# A minibinder against a DUF1036 domain-containing protein

The target is a DUF1036 domain-containing protein from an unclassified Chamaesiphon.

Target sequence: MKRLLTILGIISTVGTIGWASEVRAELTLCNRFDRPVYLAFSHKKADRPQLGAIVKGWWYAKPGQCQTVYSNSLNNRENYSYYAISDDGKQKWQAENTSSEVCISDRGFDLTNAEVSGKQAQCTAPSYPVRFQSIDTKDRQNVTFDLKN

Starting binder sequence: NELAEEVEAMLEYLEEELEELKEDHPDYNSKNADRSIEILKELIELAENEDDPEEKQDILEDALEVAEIIAREIERAERGHEGDGNGGDYSPNQ

Backbone model:
Amino acid sequence: MKRLLTILGIISTVGTIGWASEVRAELTLCNRFDRPVYLAFSHKKADRPQLGAIVKGWWYAKPGQCQTVYSNSLNNRENYSYYAISDDGKQKWQAENTSSEVCISDRGFDLTNAEVSGKQAQCTAPSYPVRFQSIDTKDRQNVTFDLKN
Amino acid sequence: NELAEEVEAMLEYLEEELEELKEDHPDYNSKNADRSIEILKELIELAENEDDPEEKQDILEDALEVAEIIAREIERAERGHEGDGNGGDYSPNQ
């Protein structure tokens, strides 16, 4: 158990250092709302349909706090999106259309193929679909996106 | 290819860890992890059949991301079953 985490941490650090000789990319979400928020983040590569949407959560951000949700290169062949909800559940950040649904779970999660497609909204329990809001990175490698009312 | 060997070794390791998790926690719903394992295997096969070294590298880097996803899922499931009262179930307001 602890062995798995330590090994993966070491491998990831060494692998990243060994090939990351260029400027690192970051996508950062900043809480500009007046309550703490929970954040989920999703990315999908158009040229890797086998992956579907990859989704991760939860980050927790106090008012004024920022969270780096993605540290790999940003590019125009990926779609990036997020979902956020205030700690009291009264404020949500999400798209209006159902074609943006991605599977999430109440406890922390990392999921592959999490995009809900067609009319078969089939997230595997305990996951369930919520609408995500797309992020326009404007072809930049360092993006900060502000959550505000 | 050294990255391909690393990814294949990670797959074998993660399959063993997932099987141990299922044995230790029969109530664990493994469908998401099982699906991610299948995706990892598909990416490894895709990389094996790719002749372009740069595209092969890109596929293998995607495979590493999937492997990390599986590892974090296993870690979360194990942590939840170790009786950690601090990490009890919660909803960000359903």

All structures and binding changes described here are computational predictions, not experimental observations.

## The binder's C-terminal loop and neighbouring helices

The first candidate carries S91T, in the binder's C-terminal loop, where Ser91 only grazes the target's Asp106. What S91T does to predicted binding is leave it essentially as is. The threonine packs against the target's Tyr38, Trp58 and Ile85, but the binder's Pro92 covers that patch in the starting design, so little may be gained. The starting design remains the current lead.

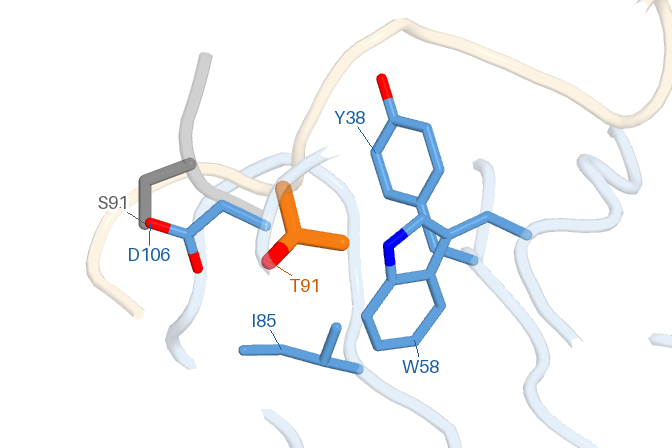
S91T near the target's Tyr38, Trp58, Ile85 and Asp106, with the old side chain in gray, the new one in orange and target residues in blue. Here and below, any dashes link polar atoms that lie close in one sampled model; the text follows the consensus of the predictions, so the two can differ.

I69S alters helix 3 of the binder, where Ile69 packs against the target's Ile54, Asp110 and Thr112. In this binder, I69S is predicted to reduce binding. Serine hardly reaches those residues, and the binder shifts on the target. A small polar side chain probably cannot replace the nonpolar surface that isoleucine buries here, and the edit is dropped.

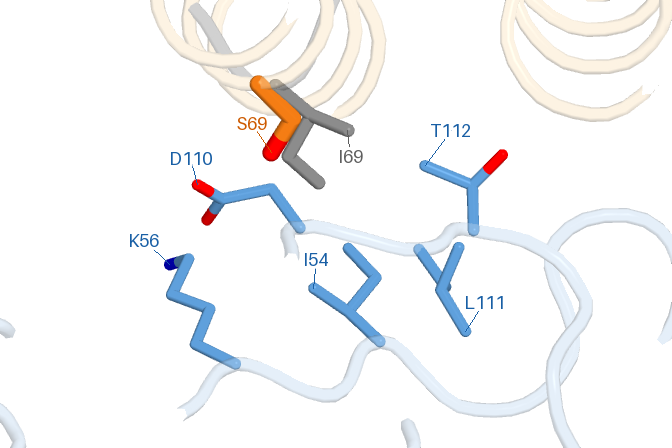
I69S with the target's Ile54, Lys56, Asp110, Leu111 and Thr112.

P92I returns to the loop, replacing the proline that rests on the target's Tyr38, Trp58 and Ile85. The prediction is a much better binder, and this candidate becomes the current lead. The pose shifts, and Ile92 packs against Tyr38, Trp58 and Asp106 while forming a backbone-to-backbone hydrogen bond with Asp106. The binder's Tyr90 also gains packing on the target's Tyr60 and a backbone hydrogen bond to Gly108. Proline lacks an amide hydrogen and restricts the chain, so its replacement plausibly lets the loop pair with the target's backbone while keeping a hydrophobic group on the aromatic rings.

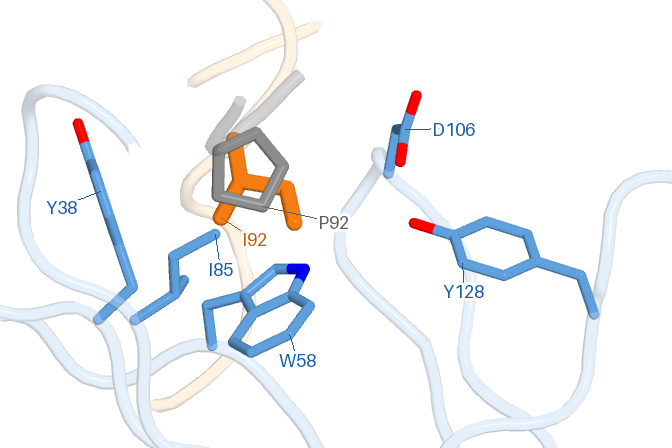
P92I with the target's Tyr38, Trp58, Ile85, Asp106 and Tyr128.

The next candidate, I39L/I92V, changes both this new isoleucine and Ile39 of helix 2, which lies against the target's Leu51. From what the model says, the pair likely diminishes binding, and neither edit is kept. Leu39 packs on the target's Gln50, Leu51 and Thr112. Val92 sits on Tyr38, Trp58 and Ile85, as proline did, and the loop's backbone hydrogen bonds to Asp106 and Gly108 are gone. Valine may be too short to hold the loop in its paired position, although the edit at 39 could also contribute.

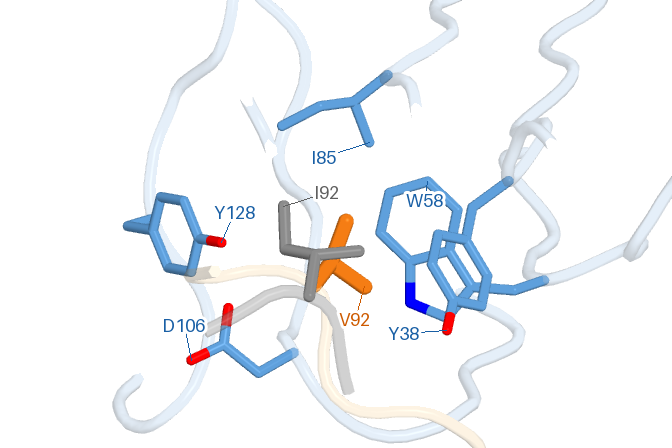
I92V with the target's Tyr38, Trp58, Ile85, Asp106 and Tyr128.

I92K places a positive charge where Ile92 meets the target's Tyr38, Trp58 and Asp106. Its predicted effect on binding is to weaken it. Lys92 only brushes Trp58, makes no salt bridge to Asp106, and the loop again loses its backbone pairing. Since lysine has an amide hydrogen too, the site appears to need hydrophobic packing as well as an available backbone. Ile92 stays.

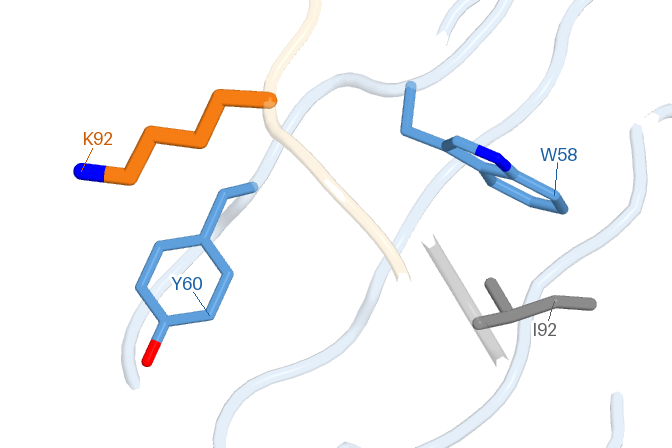
I92K near the target's Trp58 and Tyr60, with the old binder laid onto the new pose.

## Along binder helices 2 and 3

D62P falls within helix 3, where Asp62 forms salt bridges with the target's Lys45 and Arg48 and packs on Lys45 and Leu51. In this binder, the edit is expected to reduce binding sharply, and it is not retained. Pro62 keeps only the packing on Lys45, and more distant contacts with the target's Gly108, Thr124 and Ala125 disappear. The lost charge is a likely cause, though proline may also distort the helix.

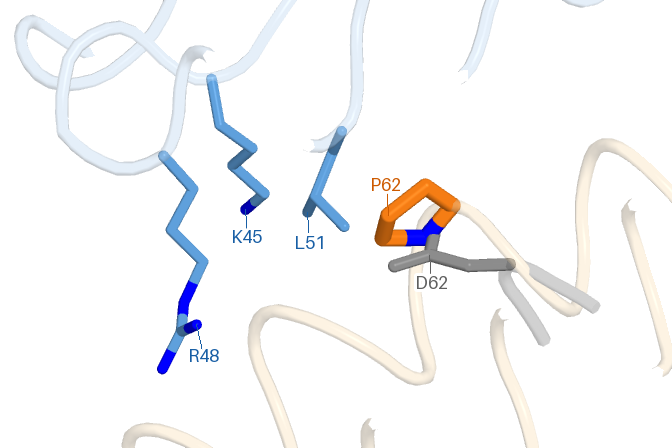
D62P with the target's Lys45, Arg48 and Leu51.

L46Y/L64I changes Leu46 of helix 2, which skims the target's Gln50, and Leu64 of helix 3, which has no consistent contact with the target. The result is probably a worse binder, according to the prediction, so the current lead stands. Tyr46 still only skims Gln50, and Ile64 makes no lasting contact. The contacts do not explain the decline.

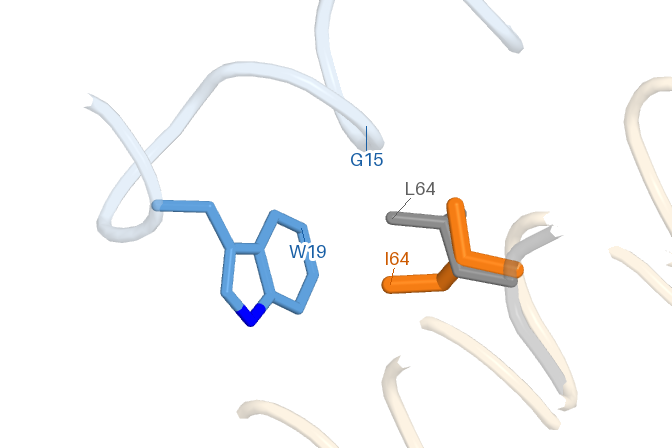
L64I near the target's Gly15 and Trp19, with the old binder laid onto the new pose.

In S36D/N86Q, the edited residues are Ser36 of helix 2, which hydrogen-bonds to the target's Thr112, and Asn86, a loop residue without a stable target contact. The model suggests that the pair enhances binding, and both edits enter the current lead. Asp36 preserves the hydrogen bond and adds packing against Thr112, while Gln86 remains uninvolved. Some contacts are lost, including those of the binder's Asn29 and Lys31 with the target's Ala125 and Thr124. A closer fit to Thr112 is a plausible reason for the gain, but neither edit is tested alone.

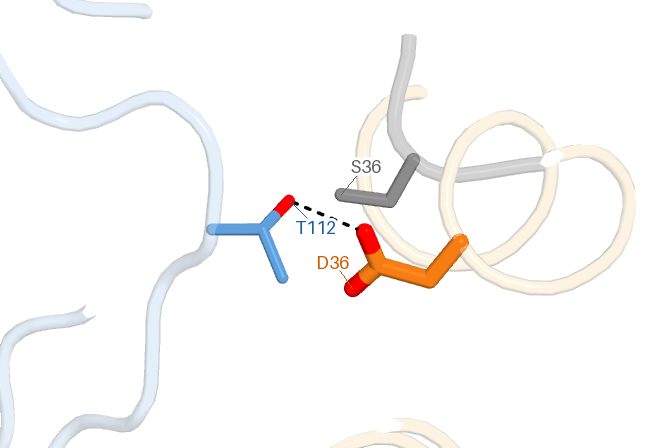
S36D with the target's Thr112.

N49E adds a negative charge to helix 2 in place of Asn49, which does not regularly touch the target. What it does to computed binding is leave it about the same. Glu49 finds no partner either, presumably the reason it matters so little, and the edit is not adopted.

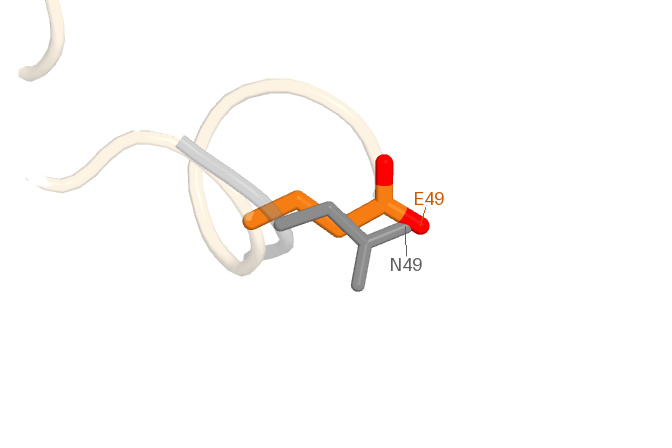
N49E, with no target residue close enough to be drawn.

E6S/R72H combines edits in helices 1 and 3. Glu6 packs on the target's Val14, while Arg72 packs on and forms a salt bridge with Asp110, despite lying near the target's like-charged Lys56. In this binder, the pair greatly reduces predicted binding and is discarded. Ser6 loses touch with the target, and His72 keeps packing on Asp110 but offers a hydrogen bond in place of the salt bridge. Histidine is shorter and mostly uncharged at neutral pH, making it a likely poorer partner for aspartate, although the loss at position 6 may share the blame.

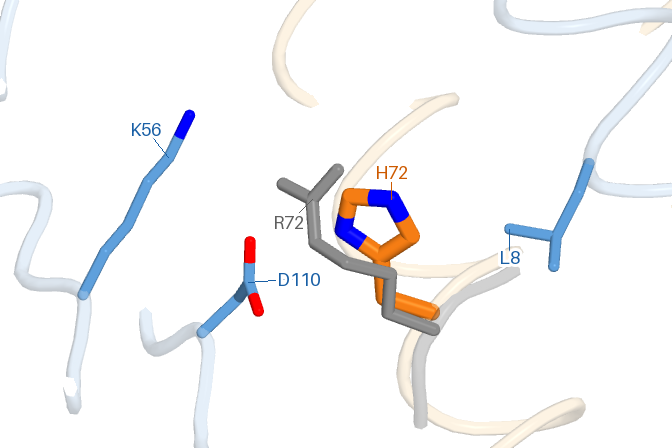
R72H with the target's Leu8, Lys56 and Asp110.

L46I/D62A revisits Leu46, at the edge of the target's Gln50, and Asp62, with its salt bridges to the target's Lys45 and Arg48. This candidate is predicted to be a much worse binder and is set aside. Ile46 touches Gln50 as lightly as leucine did, whereas Ala62 loses the salt bridges and makes only glancing contact with Lys45 and Leu51. Alanine suits helices well, so together with D62P this points to the missing carboxylate, though an effect of L46I cannot be excluded.

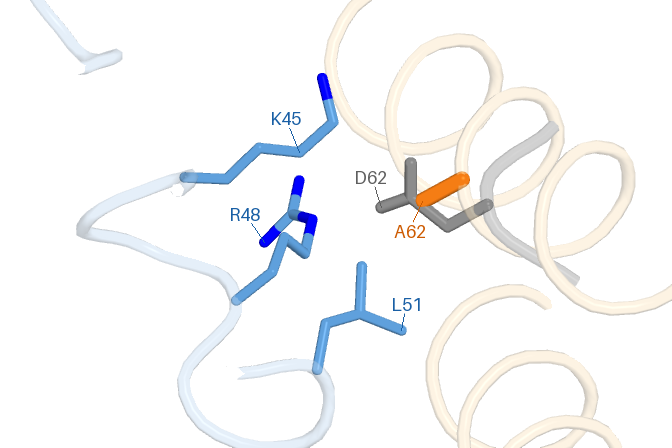
D62A with the target's Lys45, Arg48 and Leu51.

R76Q lies further along helix 3, where Arg76 packs on the target's Gly108 and Phe109 and forms a salt bridge with Asp110. From what the model says, R76Q likely diminishes binding by a wide margin. Gln76 has no salt bridge and scarcely reaches Gly108 or Phe109. The binder's Asp58 gains salt bridges to the target's Lys45 and Arg48, but these apparently do not compensate. Arginine's length and charge both seem useful here, and it stays.

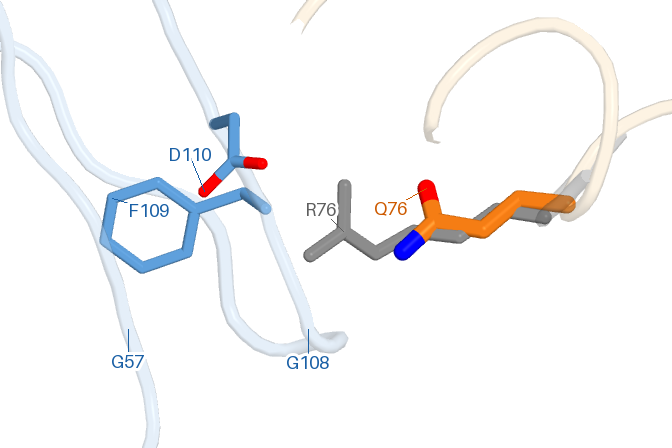
R76Q with the target's Gly57, Gly108, Phe109 and Asp110.

## Around the target's N-terminal helix, aromatic patch and Leu51

A71L enlarges a helix 3 residue that makes only faint contact with Ile7 in the target's N-terminal helix. The predicted effect is to leave binding much as it is. Leu71 lightly touches the target's Ile11 instead, probably burying too little surface to matter, and the current lead keeps its alanine.

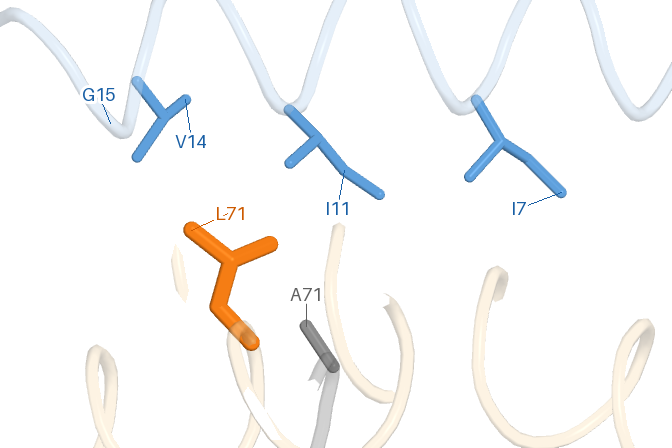
A71L with the target's Ile7, Ile11, Val14 and Gly15.

I92Y introduces a ring where Ile92 packs on the target's Tyr38, Trp58 and Asp106. In this binder, I92Y does not appreciably alter predicted binding. Tyr92 retains that packing and the backbone hydrogen bond to Asp106, and also reaches Ile85. The site seems to accommodate extra bulk without rewarding it, so isoleucine is kept.

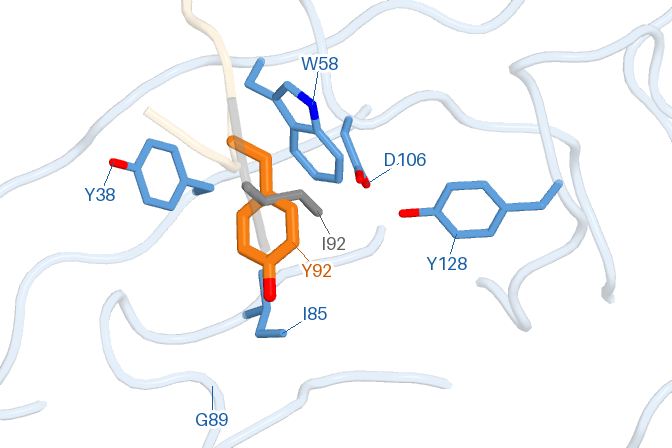
I92Y with the target's Tyr38, Trp58, Ile85, Asp106 and Tyr128.

Y13F/I92L edits the same loop position, on the target's Tyr38, Trp58 and Asp106, along with Tyr13 of helix 1, which packs on the target's Ile7. The model marks this as probably a neutral change, and it is not carried forward. Phe13 still packs on Ile7, suggesting that the hydroxyl is dispensable, and Leu92 reproduces isoleucine's contacts, including the backbone hydrogen bond. Every variant at 92 that keeps this bond fares about equally in the predictions.

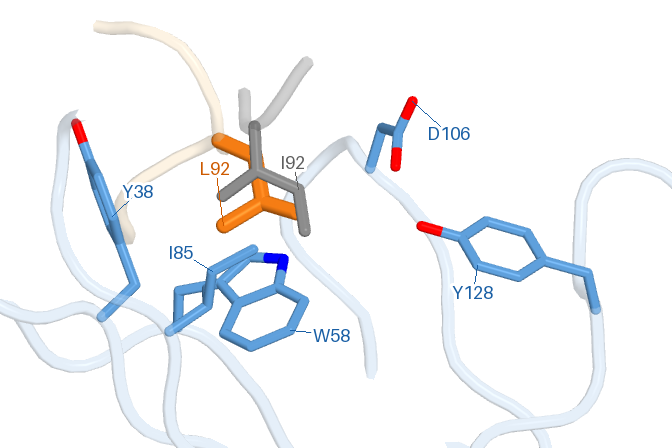
I92L with the target's Tyr38, Trp58, Ile85, Asp106 and Tyr128.

R79Y replaces Arg79 of helix 3, which has no persistent contact with the target. By the model's account, it likely has little effect on binding. Tyr79 does pack against the target's Met1 and Leu4, but contacts at a chain end, which is often mobile, may be worth little. The current lead is unchanged.

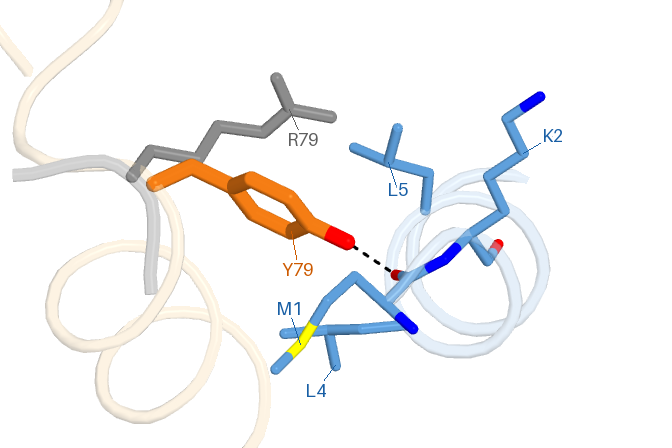
R79Y with the target's Met1, Lys2, Leu4 and Leu5.

I39H alters helix 2, where Ile39 now sits loosely among the target's Gln50, Leu51, Thr112 and Asn113. What I39H does to predicted binding is weaken it severely, and it is rejected. His39 packs on Leu51 and hydrogen-bonds to Thr112 and the backbone of Gln50, but the binder moves. Glu65 of helix 3 loses its hydrogen bond to the target's His43 and trades its salt bridge with Lys56 for one with Lys45. The rigid polar ring seems to gain its own bonds at the expense of the seating of helix 3.

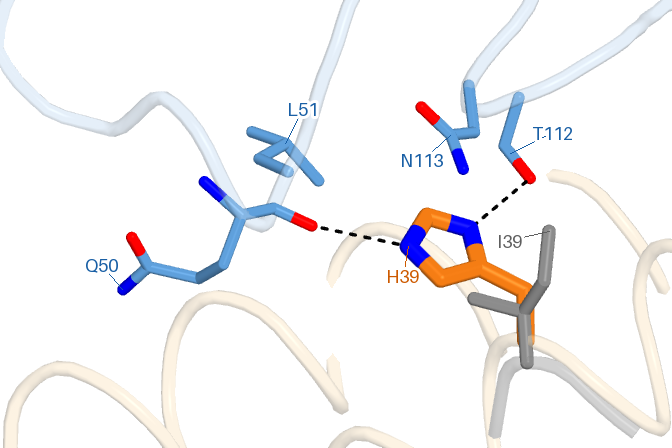
I39H with the target's Gln50, Leu51, Thr112 and Asn113, with the old binder laid onto the new pose.

## The resulting interface

The best design overall carries S36D/N86Q/P92I. It is predicted to bind far better than the starting design, and its interface is modelled with confidence.

Final binder sequence: NELAEEVEAMLEYLEEELEELKEDHPDYNSKNADRDIEILKELIELAENEDDPEEKQDILEDALEVAEIIAREIERAERGHEGDGQGGDYSINQ

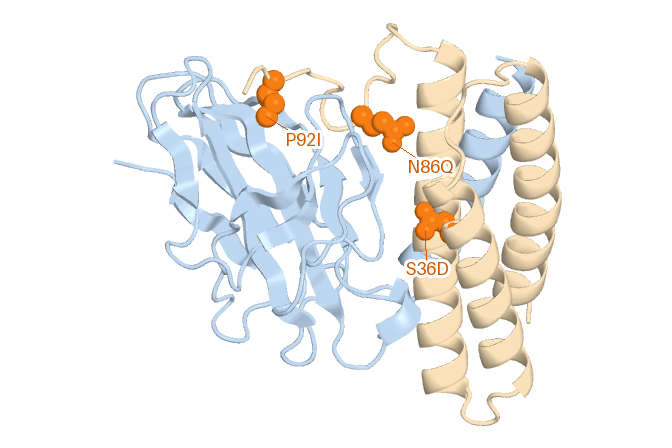
The whole final complex, with the target in pale blue, the binder in pale orange and the side chains that differ from the start as orange spheres.

The predictions favor a binder whose helix 3 matches the target's charges. It presents aspartate at 62 to the target's Lys45 and Arg48, and arginine at 76 to Asp110, probably supported by arginine at 72. Between them, a hydrophobic side chain such as isoleucine at 69 covers the target's Ile54. The binder's Glu55 and Glu65 add salt bridges to Arg48 and Lys56, though neither position is varied.

In the C-terminal loop, the predictions favor a sizeable hydrophobic residue at 92 that lies on the target's Tyr38 and Trp58 and pairs its backbone with Asp106. Isoleucine, leucine and tyrosine all serve, whereas proline, lysine and probably valine are poorer choices. On helix 2, they favor keeping isoleucine at 39 and, more tentatively, placing aspartate at 36 against the target's Thr112.

The changes to avoid are those that remove the charges on helix 3, shrink residue 69 to a small polar group, or put histidine at 39. Extra hydrophobic bulk toward the target's N-terminal helix brings no predicted gain.